# Fitting a small binder to the loops of 2-aminomuconate deaminase

The target is 2-aminomuconate deaminase, an enzyme from Mycobacteriaceae. The site is made mostly of loops, where acidic side chains sit among prolines and other nonpolar residues.

Target sequence: MTISYSSPEVGYLDQTAFKKLGFTQNVWAGDTLYLSGIAPFTGGDPEFVVEGIGSMKEQAAFILDILLKLLEAEGLTYSNLVALTVYVTSSEEFFGVAPLLVEAFGDRAPTQTLVGVSELAHPEQRIEITAIAVRG

Starting binder, 64 residues: MRVYIYYEPDSIITIYIIDVDGYRIIILVLEDEDGNIKIIIQVYKEKPSGSYKQVDKTVIYIPN

Structure prediction before any mutation:
């Protein structure tokens, strides 16, 4: 089984931020792609810029756009997604976000788990999404 | 004003969040164990949608 590592430049975090923080954005294990959790951030070296402050919906839209770009960097699209985990600071606020996921995924939606958490990496962050995709 | 303090092994990070006149100002004060202080001031402006977008940033470095 081949394991490969990349953090594609897609207008997400600074390339130096991945090394500073000690993680890889995209990791292949055979035909399975594991993606690090995507936060509504840009920058990260030295500090994050939070996108969509004040709106989980805008934060989710940013995350979905970055997710698509990360998949496209690997020759994939949303239809290659098999599993999502969605972390939110308010499950109630997530109701306003759910239509974005329906629009993005359509008939080929991955599995989804929603988890309410007390905090995320930044006080202005309301949502984070991690994903698993497969080739073909 | 909201204040968050993070105690890390080699540093203290304090985040201040201030709302004034349609702006949200986020101030990060980073103090390392040698007493060097870095202050990052990020200015966000409220959009018509009610969310915020960064419009300015200032960095101040105060060596010990």
């Amino acid at each position: 089984m081949t394991i490969s590592y990349s953090s594609p430049e897609v207008g997400y975090l600074d390339q130096t931020a991945f090394k500073k923080l000690g993680f890889t954005q995209n990791v292949w294990a055979g035909d399975t792609l594991y993606l690090s959790g995507i936060a509504p951030f840009t920058g990260g070296d030295p500090e994050f810029v939070v996108e969509g402050i004040g709106s989980m919906k805008e934060q989710a839209a940013f995350i979905l756009d970055i997710l698509l770009k990360l998949l496209e960097a690997e020759g994939l699209t949303y239809s290659n997604l098999v599993a999502l985990t969605v972390y939110v600071t308010s499950s109630e606020e997530f109701f306003g976000v759910a239509p974005l996921l329906v629009e993005a995924f359509g008939d080929r939606a991955p599995t989804q788990t929603l988890v309410g958490v007390s905090e995320l990496a930044h006080p202005e962050q309301r949502i984070e999404i991690t994903a698993i995709a497969v080739r073909g | 004003m909201r204040v968050y303090i993070y105690y890390e092994p080699d540093s203290i990070i304090t985040i201040y969040i201030i709302d004034v006149d349609g702006y949200r100002i986020i101030i990060l004060v980073l103090e390392d164990e040698d007493g060097n202080i870095k202050i990052i001031i990020q200015v966000y402006k409220e959009k018509p949608s009610g969310s915020y977008k960064q419009v300015d940033k200032t960095v101040i470095y105060i060596p010990n």

On the target, one stretch of loop carries D45, P46, E47, F48, V49, V50 and I53, and another carries H122, P123 and E124. Helices contribute K20 and E58. The binder meets this surface mainly with side chains from five strands.

All structures and outcomes here are computed predictions, not measurements. Each variant makes one or two replacements in the best binder so far, called the parent, and is compared with it.

## Strands 4 and 5, along target V49 to E58

If we swap Y to I at position 52, is the binder expected to hold on any differently? Prediction: yes, it loses much of its hold.

In the parent, Y52 on strand 5 lies against target I53, and their backbones share a hydrogen bond. The variant cannot be placed reliably on the target. Isoleucine has the same backbone groups, so the missing aromatic ring is the likelier problem.

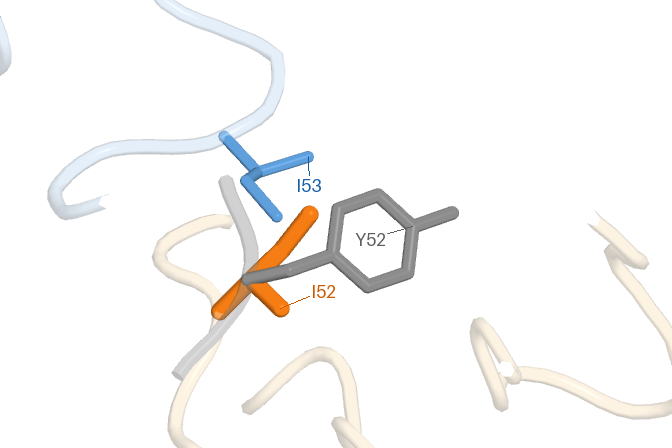
Y to I at position 52 beside target I53, with the variant laid onto the parent's pose, the old side chain gray, the new one orange and target residues blue. Only one of the repeated predictions is pictured each time, with dashes for its possible hydrogen bonds; the discussion ignores those that don't recur across predictions.

How does Y to W at position 44 compare with the parent in predicted affinity? Prediction: it falls short.

The binder's Y44, on strand 4, hydrogen-bonds to the backbone of target V50 and touches I53. Tryptophan is larger and has no hydroxyl, so it may be unable to do both jobs, although there is no dependable model of this complex to check.

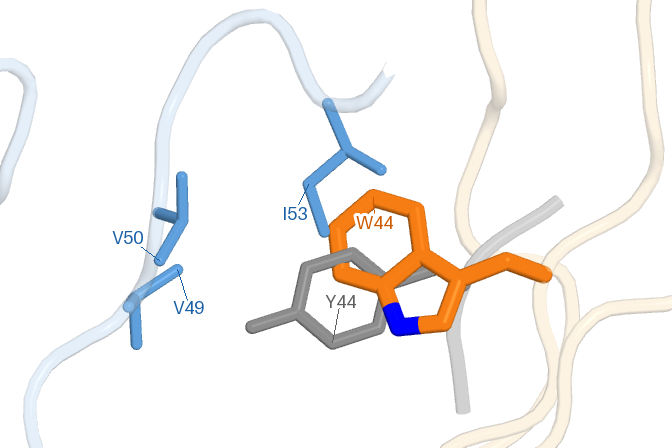
Y to W at position 44, with target V49, V50 and I53.

What should we expect from S to D at position 49 together with Q to K at position 54? Prediction: probably much weaker binding.

The parent's S49, in a loop, hydrogen-bonds to target E58, while its Q54 on strand 5 rests on target V49. Aspartate could repel E58, but the variant's placement is uncertain and either replacement could be responsible.

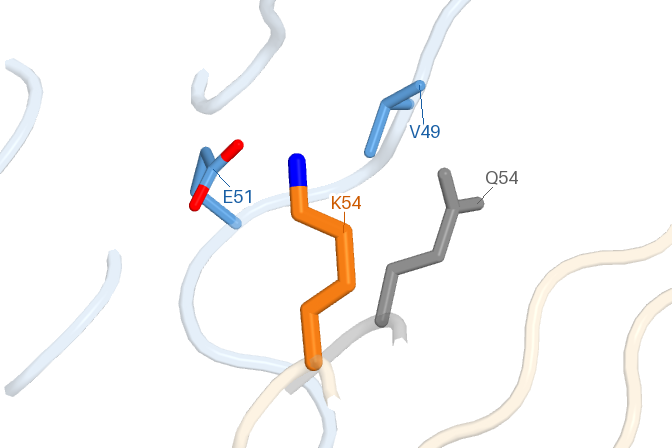
Q to K at position 54, with target V49 and E51.

Is binding predicted to improve with Q to P at position 54? Prediction: no, it stays about the same.

Proline rests on target V49 just as glutamine does, which suggests that this contact needs some carbon surface and can do without the amide. The parent keeps Q54.

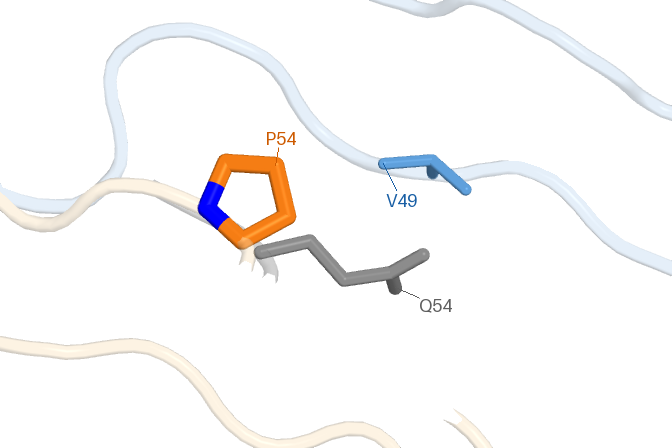
Q to P at position 54, with target V49.

## Around target E124 and I53

Briefly: R to Y at position 2, plus I to T at position 26, and modelled binding? Prediction: greatly impaired.

On strand 1, the parent's R2 forms a salt bridge with target E124. Its I26, on strand 3, only grazes target I53, H122 and E124. The pair removes a positive charge and some nonpolar surface, and no clear binding arrangement emerges to show which loss matters.

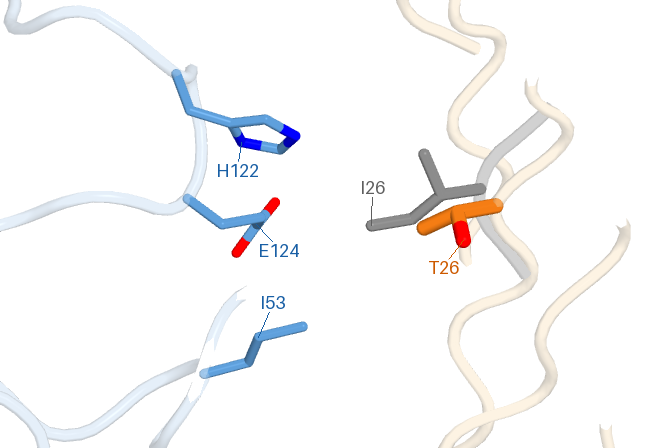
I to T at position 26, with target I53, H122 and E124.

If we swap I to V at position 17 and S to L at position 51, does the predicted grip change? Prediction: yes, it loosens sharply.

The parent's I17, on strand 2, sits against target P123 and E124, and its S51 on strand 5 hydrogen-bonds to target E58. Valine has less reach and leucine has no hydroxyl. Both are plausible costs, but the new contacts are too uncertain to read.

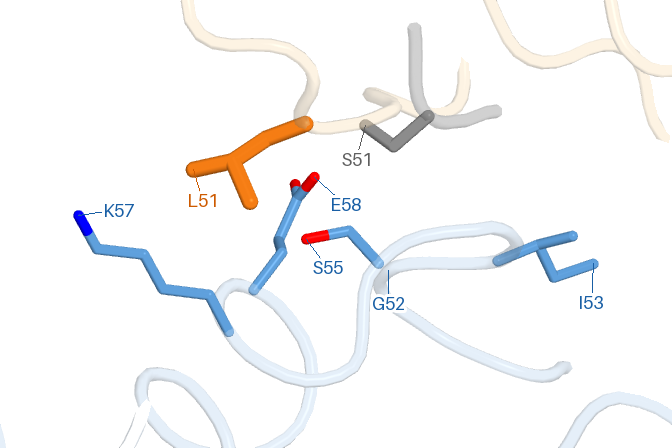
S to L at position 51, with target G52, I53, S55 and E58.

How does R to Y at position 24 measure up in expected affinity? Prediction: it matches the parent closely.

The binder's R24, on strand 3, touches target I53 and pairs with the charge of E124. Tyrosine gives up the salt bridge but lies against both residues, so packing may compensate for charge here. The parent keeps R24.

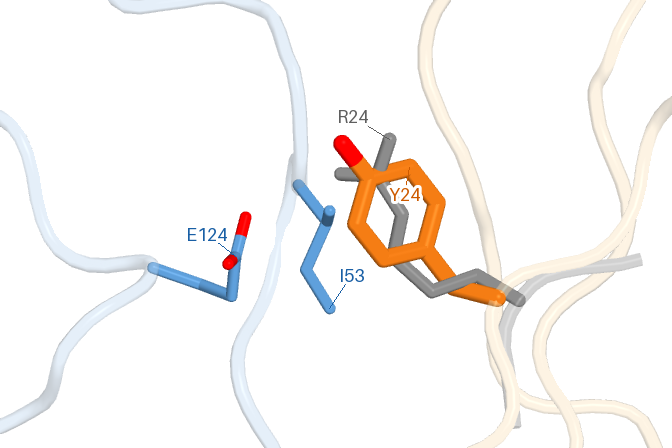
R to Y at position 24, with target I53 and E124.

## Around target D45, P46 and H122

What would S to R at position 11 be expected to do to binding, if anything? Prediction: probably strengthen it a great deal.

The parent's S11, on strand 2, has no consistent contact with the target. Arginine is long and positively charged, and it reaches target D45 to form a salt bridge. Elsewhere, binder L30 now meets target P46 and binder K38 pairs with target E47, as though one anchor draws the whole loop closer. This variant becomes the parent.

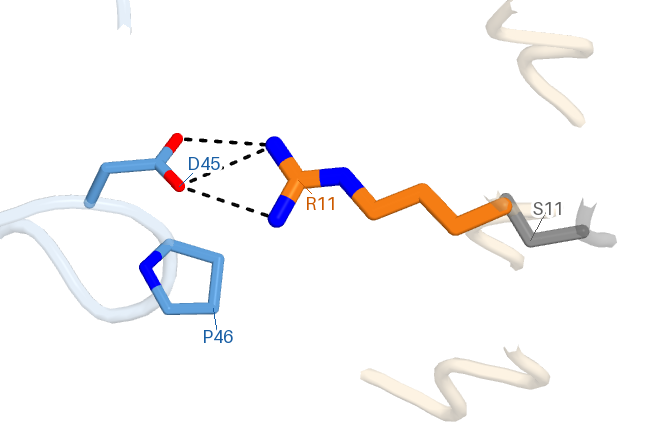
S to R at position 11, with target D45 and P46.

Is modelled binding better with L to Y at position 28 and I to V at position 40? Prediction: yes, better.

On strand 3, the parent's L28 only brushes target P46. Tyrosine fits against target P46, E47 and H122, and hydrogen-bonds to H122 and the backbone of F48, linking both loops. On strand 4, valine keeps isoleucine's contact with target E47.

Binder R11 and I13 also settle onto target P46, while binder K57 loses its salt bridge to target E47. The contacts point toward the tyrosine, but neither replacement is tested alone. Both are carried forward.

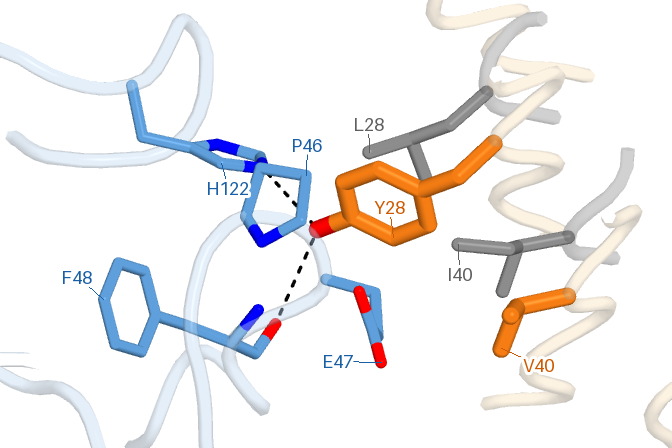
L to Y at position 28 and I to V at position 40, with target P46, E47, F48 and H122.

In short, what is the computed effect of I to M at position 26 with Y to T at position 28? Prediction: binding is badly impaired.

Methionine makes fuller contact with target H122 than isoleucine does, but threonine retains none of the tyrosine's packing or hydrogen bonds. Binder R11 and I13 also come off target P46. Threonine looks too short to link the loops, though methionine may share the blame.

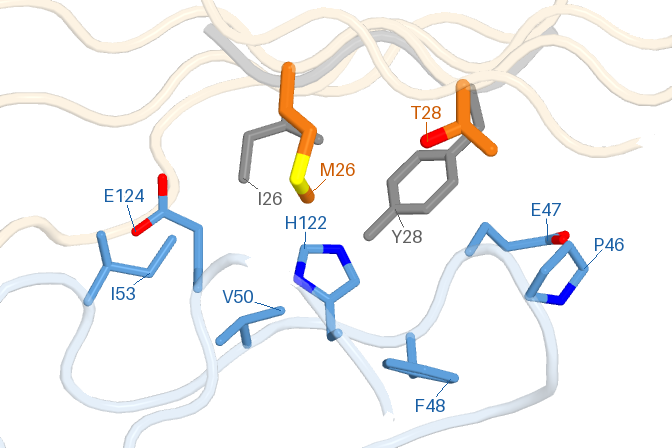
Y to T at position 28 and I to M at position 26, with target P46, E47, F48, I53 and H122.

## Along the target loop from P46 to I53

If we swap Y to W at position 52 and Q to R at position 54, does the modelled hold change? Prediction: yes, it weakens.

Tryptophan preserves the packing and backbone hydrogen bond with target I53, and arginine still touches target V49, so the local contacts do not explain the result. Nearby, binder R24 leaves target I53 and binder Q42 loses its hydrogen bond to the backbone of target F48. The extra bulk may disturb these neighbours.

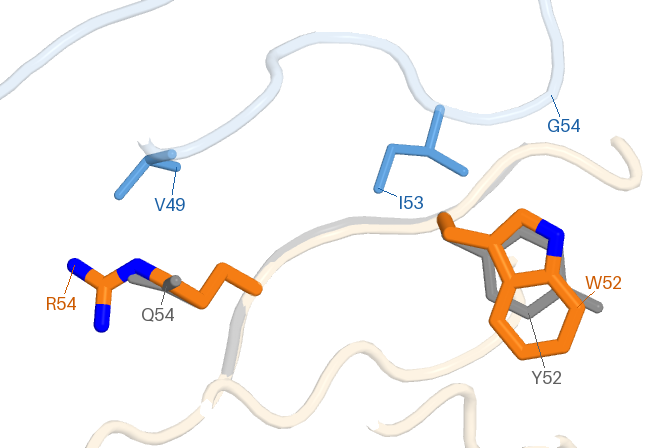
Y to W at position 52 and Q to R at position 54, with target V49, I53 and G54.

Where does L to Y at position 30 stand in predicted affinity? Prediction: below the parent.

Leucine on strand 3 rests on target P46, whereas tyrosine lies against target E47 and hydrogen-bonds to it. Two of the parent's salt bridges disappear: binder D10 to target K20, and binder R11 to target D45. The new hydrogen bond apparently does not repay these losses.

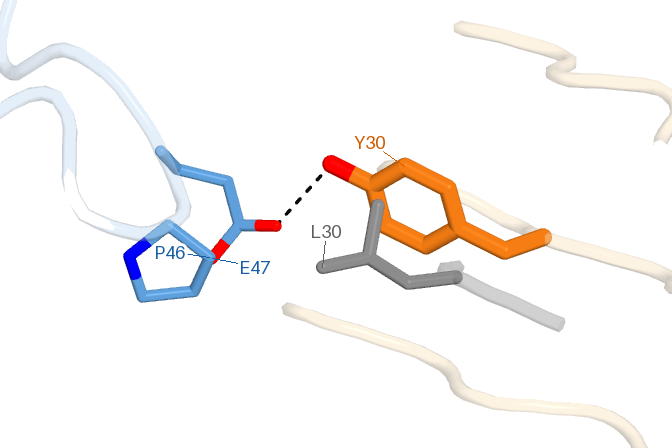
L to Y at position 30, with target P46 and E47.

## Strands 1 and 2, facing target P123

What should I to M at position 13 and I to L at position 17 do to computed binding? Prediction: probably weaken it severely.

Binder L17 keeps the contacts with target P123 and E124, but binder M13 leaves target P46 and only skims E47. Binder R11 loses target D45 and P46, and binder D10 loses target K20. Isoleucine's branched shape suits strands, so either replacement could unsettle strand 2.

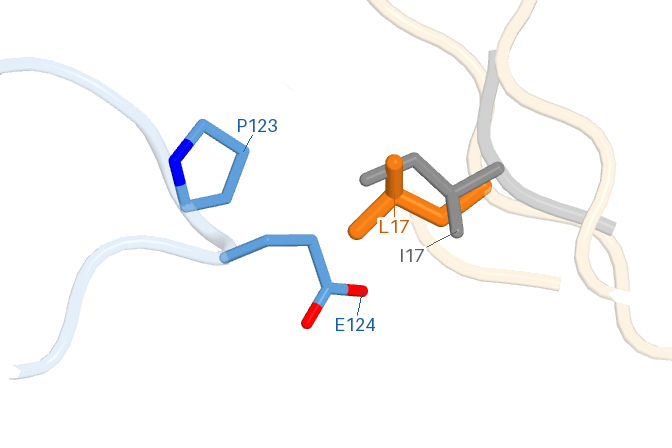
I to L at position 17, with target P123 and E124.

Is the binder expected to do better with R to M at position 2? Prediction: no, far worse.

Uncharged methionine loses the salt bridge to target E124 and makes only glancing contact with E128. The binder shifts, pulling its Y4 off target P123 and its D10 away from target K20, although its K57 regains target E47. This suggests that R2 helps set the position of the whole binder.

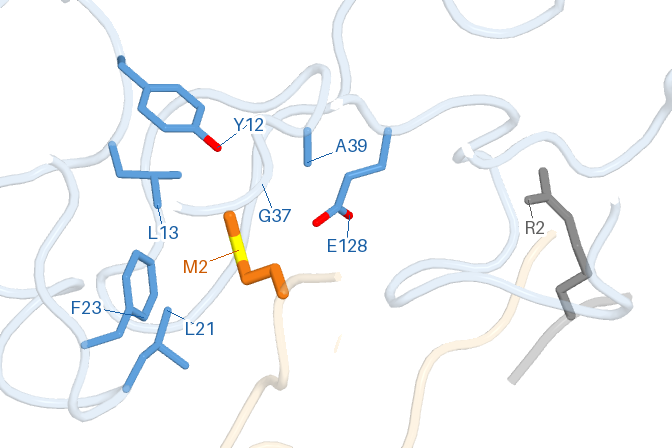
R to M at position 2, with the parent laid onto the new pose and target residues including L21, F23 and E128.

## Target E58 and the D45 to V49 stretch

Briefly: S to I at position 51, and expected binding? Prediction: strongly impaired.

Isoleucine touches target G52, S55 and E58 but cannot make serine's hydrogen bond to E58. Binder K57 regains target E47, while contacts from binder D10, R11 and I13 to target K20, D45 and P46 are lost. Together with the earlier leucine variant, this suggests that a bulky nonpolar group is a poor neighbour for target E58.

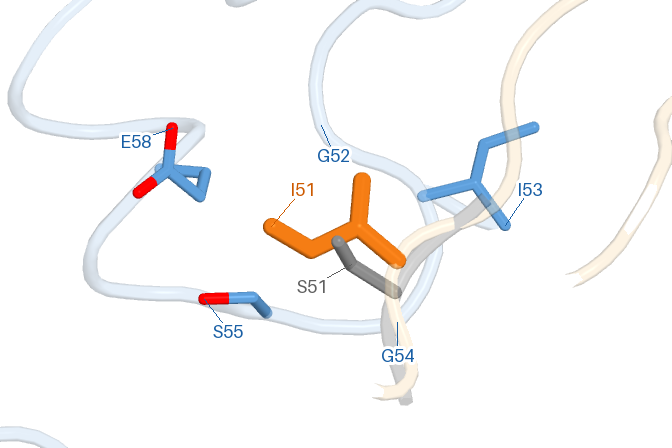
S to I at position 51, with target G52, S55 and E58.

If we swap R to M at position 11 and K to Y at position 38, is the predicted hold any different? Prediction: yes, it is weaker.

Methionine still covers target P46 but cannot pair with D45. On strand 4, tyrosine gives up lysine's salt bridge to target E47 and finds no lasting contact. Binder K57 picks up E47, but binder D10, I13 and R24 each lose a contact. Removing two positive charges beside an acidic loop is the likely cost.

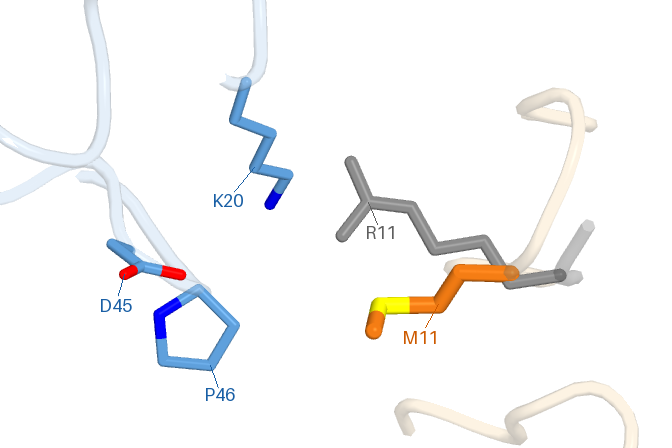
R to M at position 11, with target K20, D45 and P46.

How does K to D at position 38, with Q to V at position 42, compare in modelled affinity? Prediction: it trails the parent.

Aspartate touches target P46 in place of lysine's salt bridge to E47. Valine, also on strand 4, meets target V49 but loses glutamine's hydrogen bonds to the backbone of E47 and F48. Binder R11 switches from target D45 to E47. Both replacements trade polar contacts for packing, seemingly at a net loss.

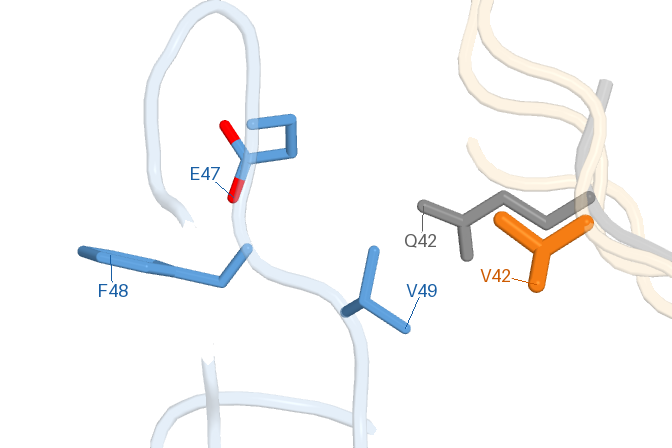
Q to V at position 42, with target E47, F48 and V49.

What would we expect of L to I at position 30 with Q to M at position 54? Prediction: probably stronger binding.

Before and after, binder position 30 rests on target P46 and position 54 on target V49, so the contacts do not explain the gain. A closer nonpolar fit at either spot is possible. Both replacements pass into the parent.

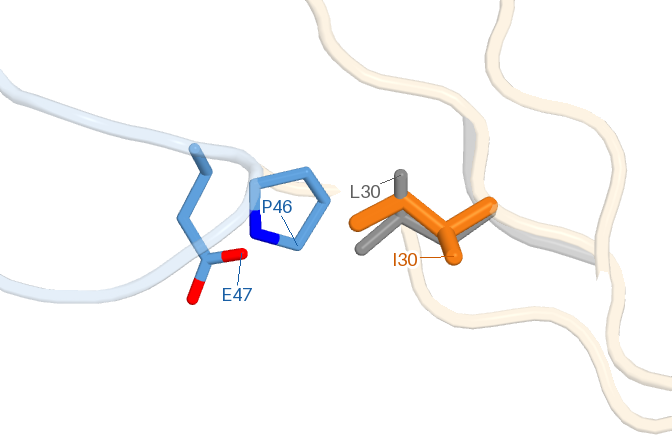
L to I at position 30, with target P46 and E47.

## Target E124 and E47

Does predicted binding improve with R to K at position 2 and K to Y at position 38? Prediction: no, it gets worse.

Neither new side chain keeps a stable contact, so their salt bridges to target E124 and E47 are gone. Binder D10 and R11 lose their salt bridges too, although binder Q42 and K57 gain contacts with target E47. Lysine may lack the reach or geometry of arginine, but its effect cannot be separated from the tyrosine's.

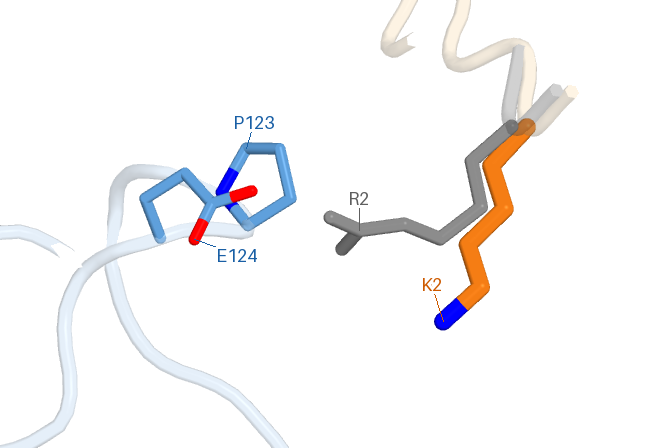
R to K at position 2, with target P123 and E124.

## The whole interface

The best design of the series carries R11, Y28, I30, V40 and M54. It is predicted to bind far better than the start, and its interface is modelled with confidence.

Final binder: MRVYIYYEPDRIITIYIIDVDGYRIIIYVIEDEDGNIKIVIQVYKEKPSGSYKMVDKTVIYIPN

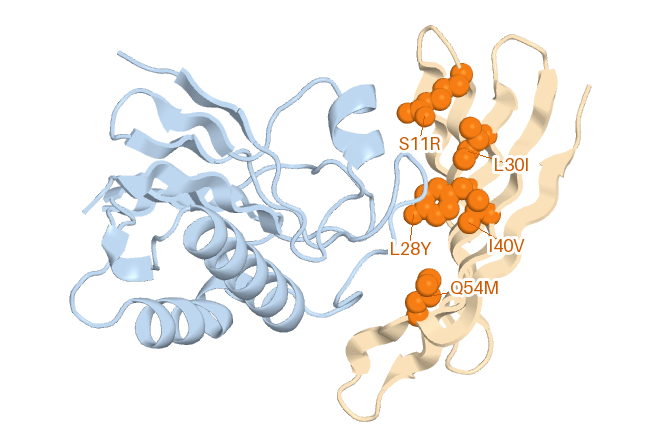
The final complex, with the target pale blue, the binder pale orange and the side chains that differ from the start as orange spheres.

The predictions favor a binder that meets the acidic loops with positive charges: R11 for target D45, R2 for target E124 and, on evidence from paired replacements only, K38 for target E47. Charge seems less important at position 24, where tyrosine does about as well as arginine.

They also favor tyrosine at position 28, spanning target P46 and H122, and at positions 44 and 52, against target I53. Medium-sized nonpolar residues supply much of the remaining packing: binder I13 and I30 on target P46, binder I15 and I17 on target P123, binder V40 on target E47, and binder M54 on target V49. Hydrogen-bonding side chains appear to suit position 51, with serine facing target E58, and position 42, with glutamine facing the loop backbone.

The predictions argue against a bulky nonpolar residue at position 51, a larger ring at 44, a ring at 30, and giving up the ring at 52 or the arginine at 2. Paired replacements also caution against shrinking position 28 or removing the positive charges at 11 and 38.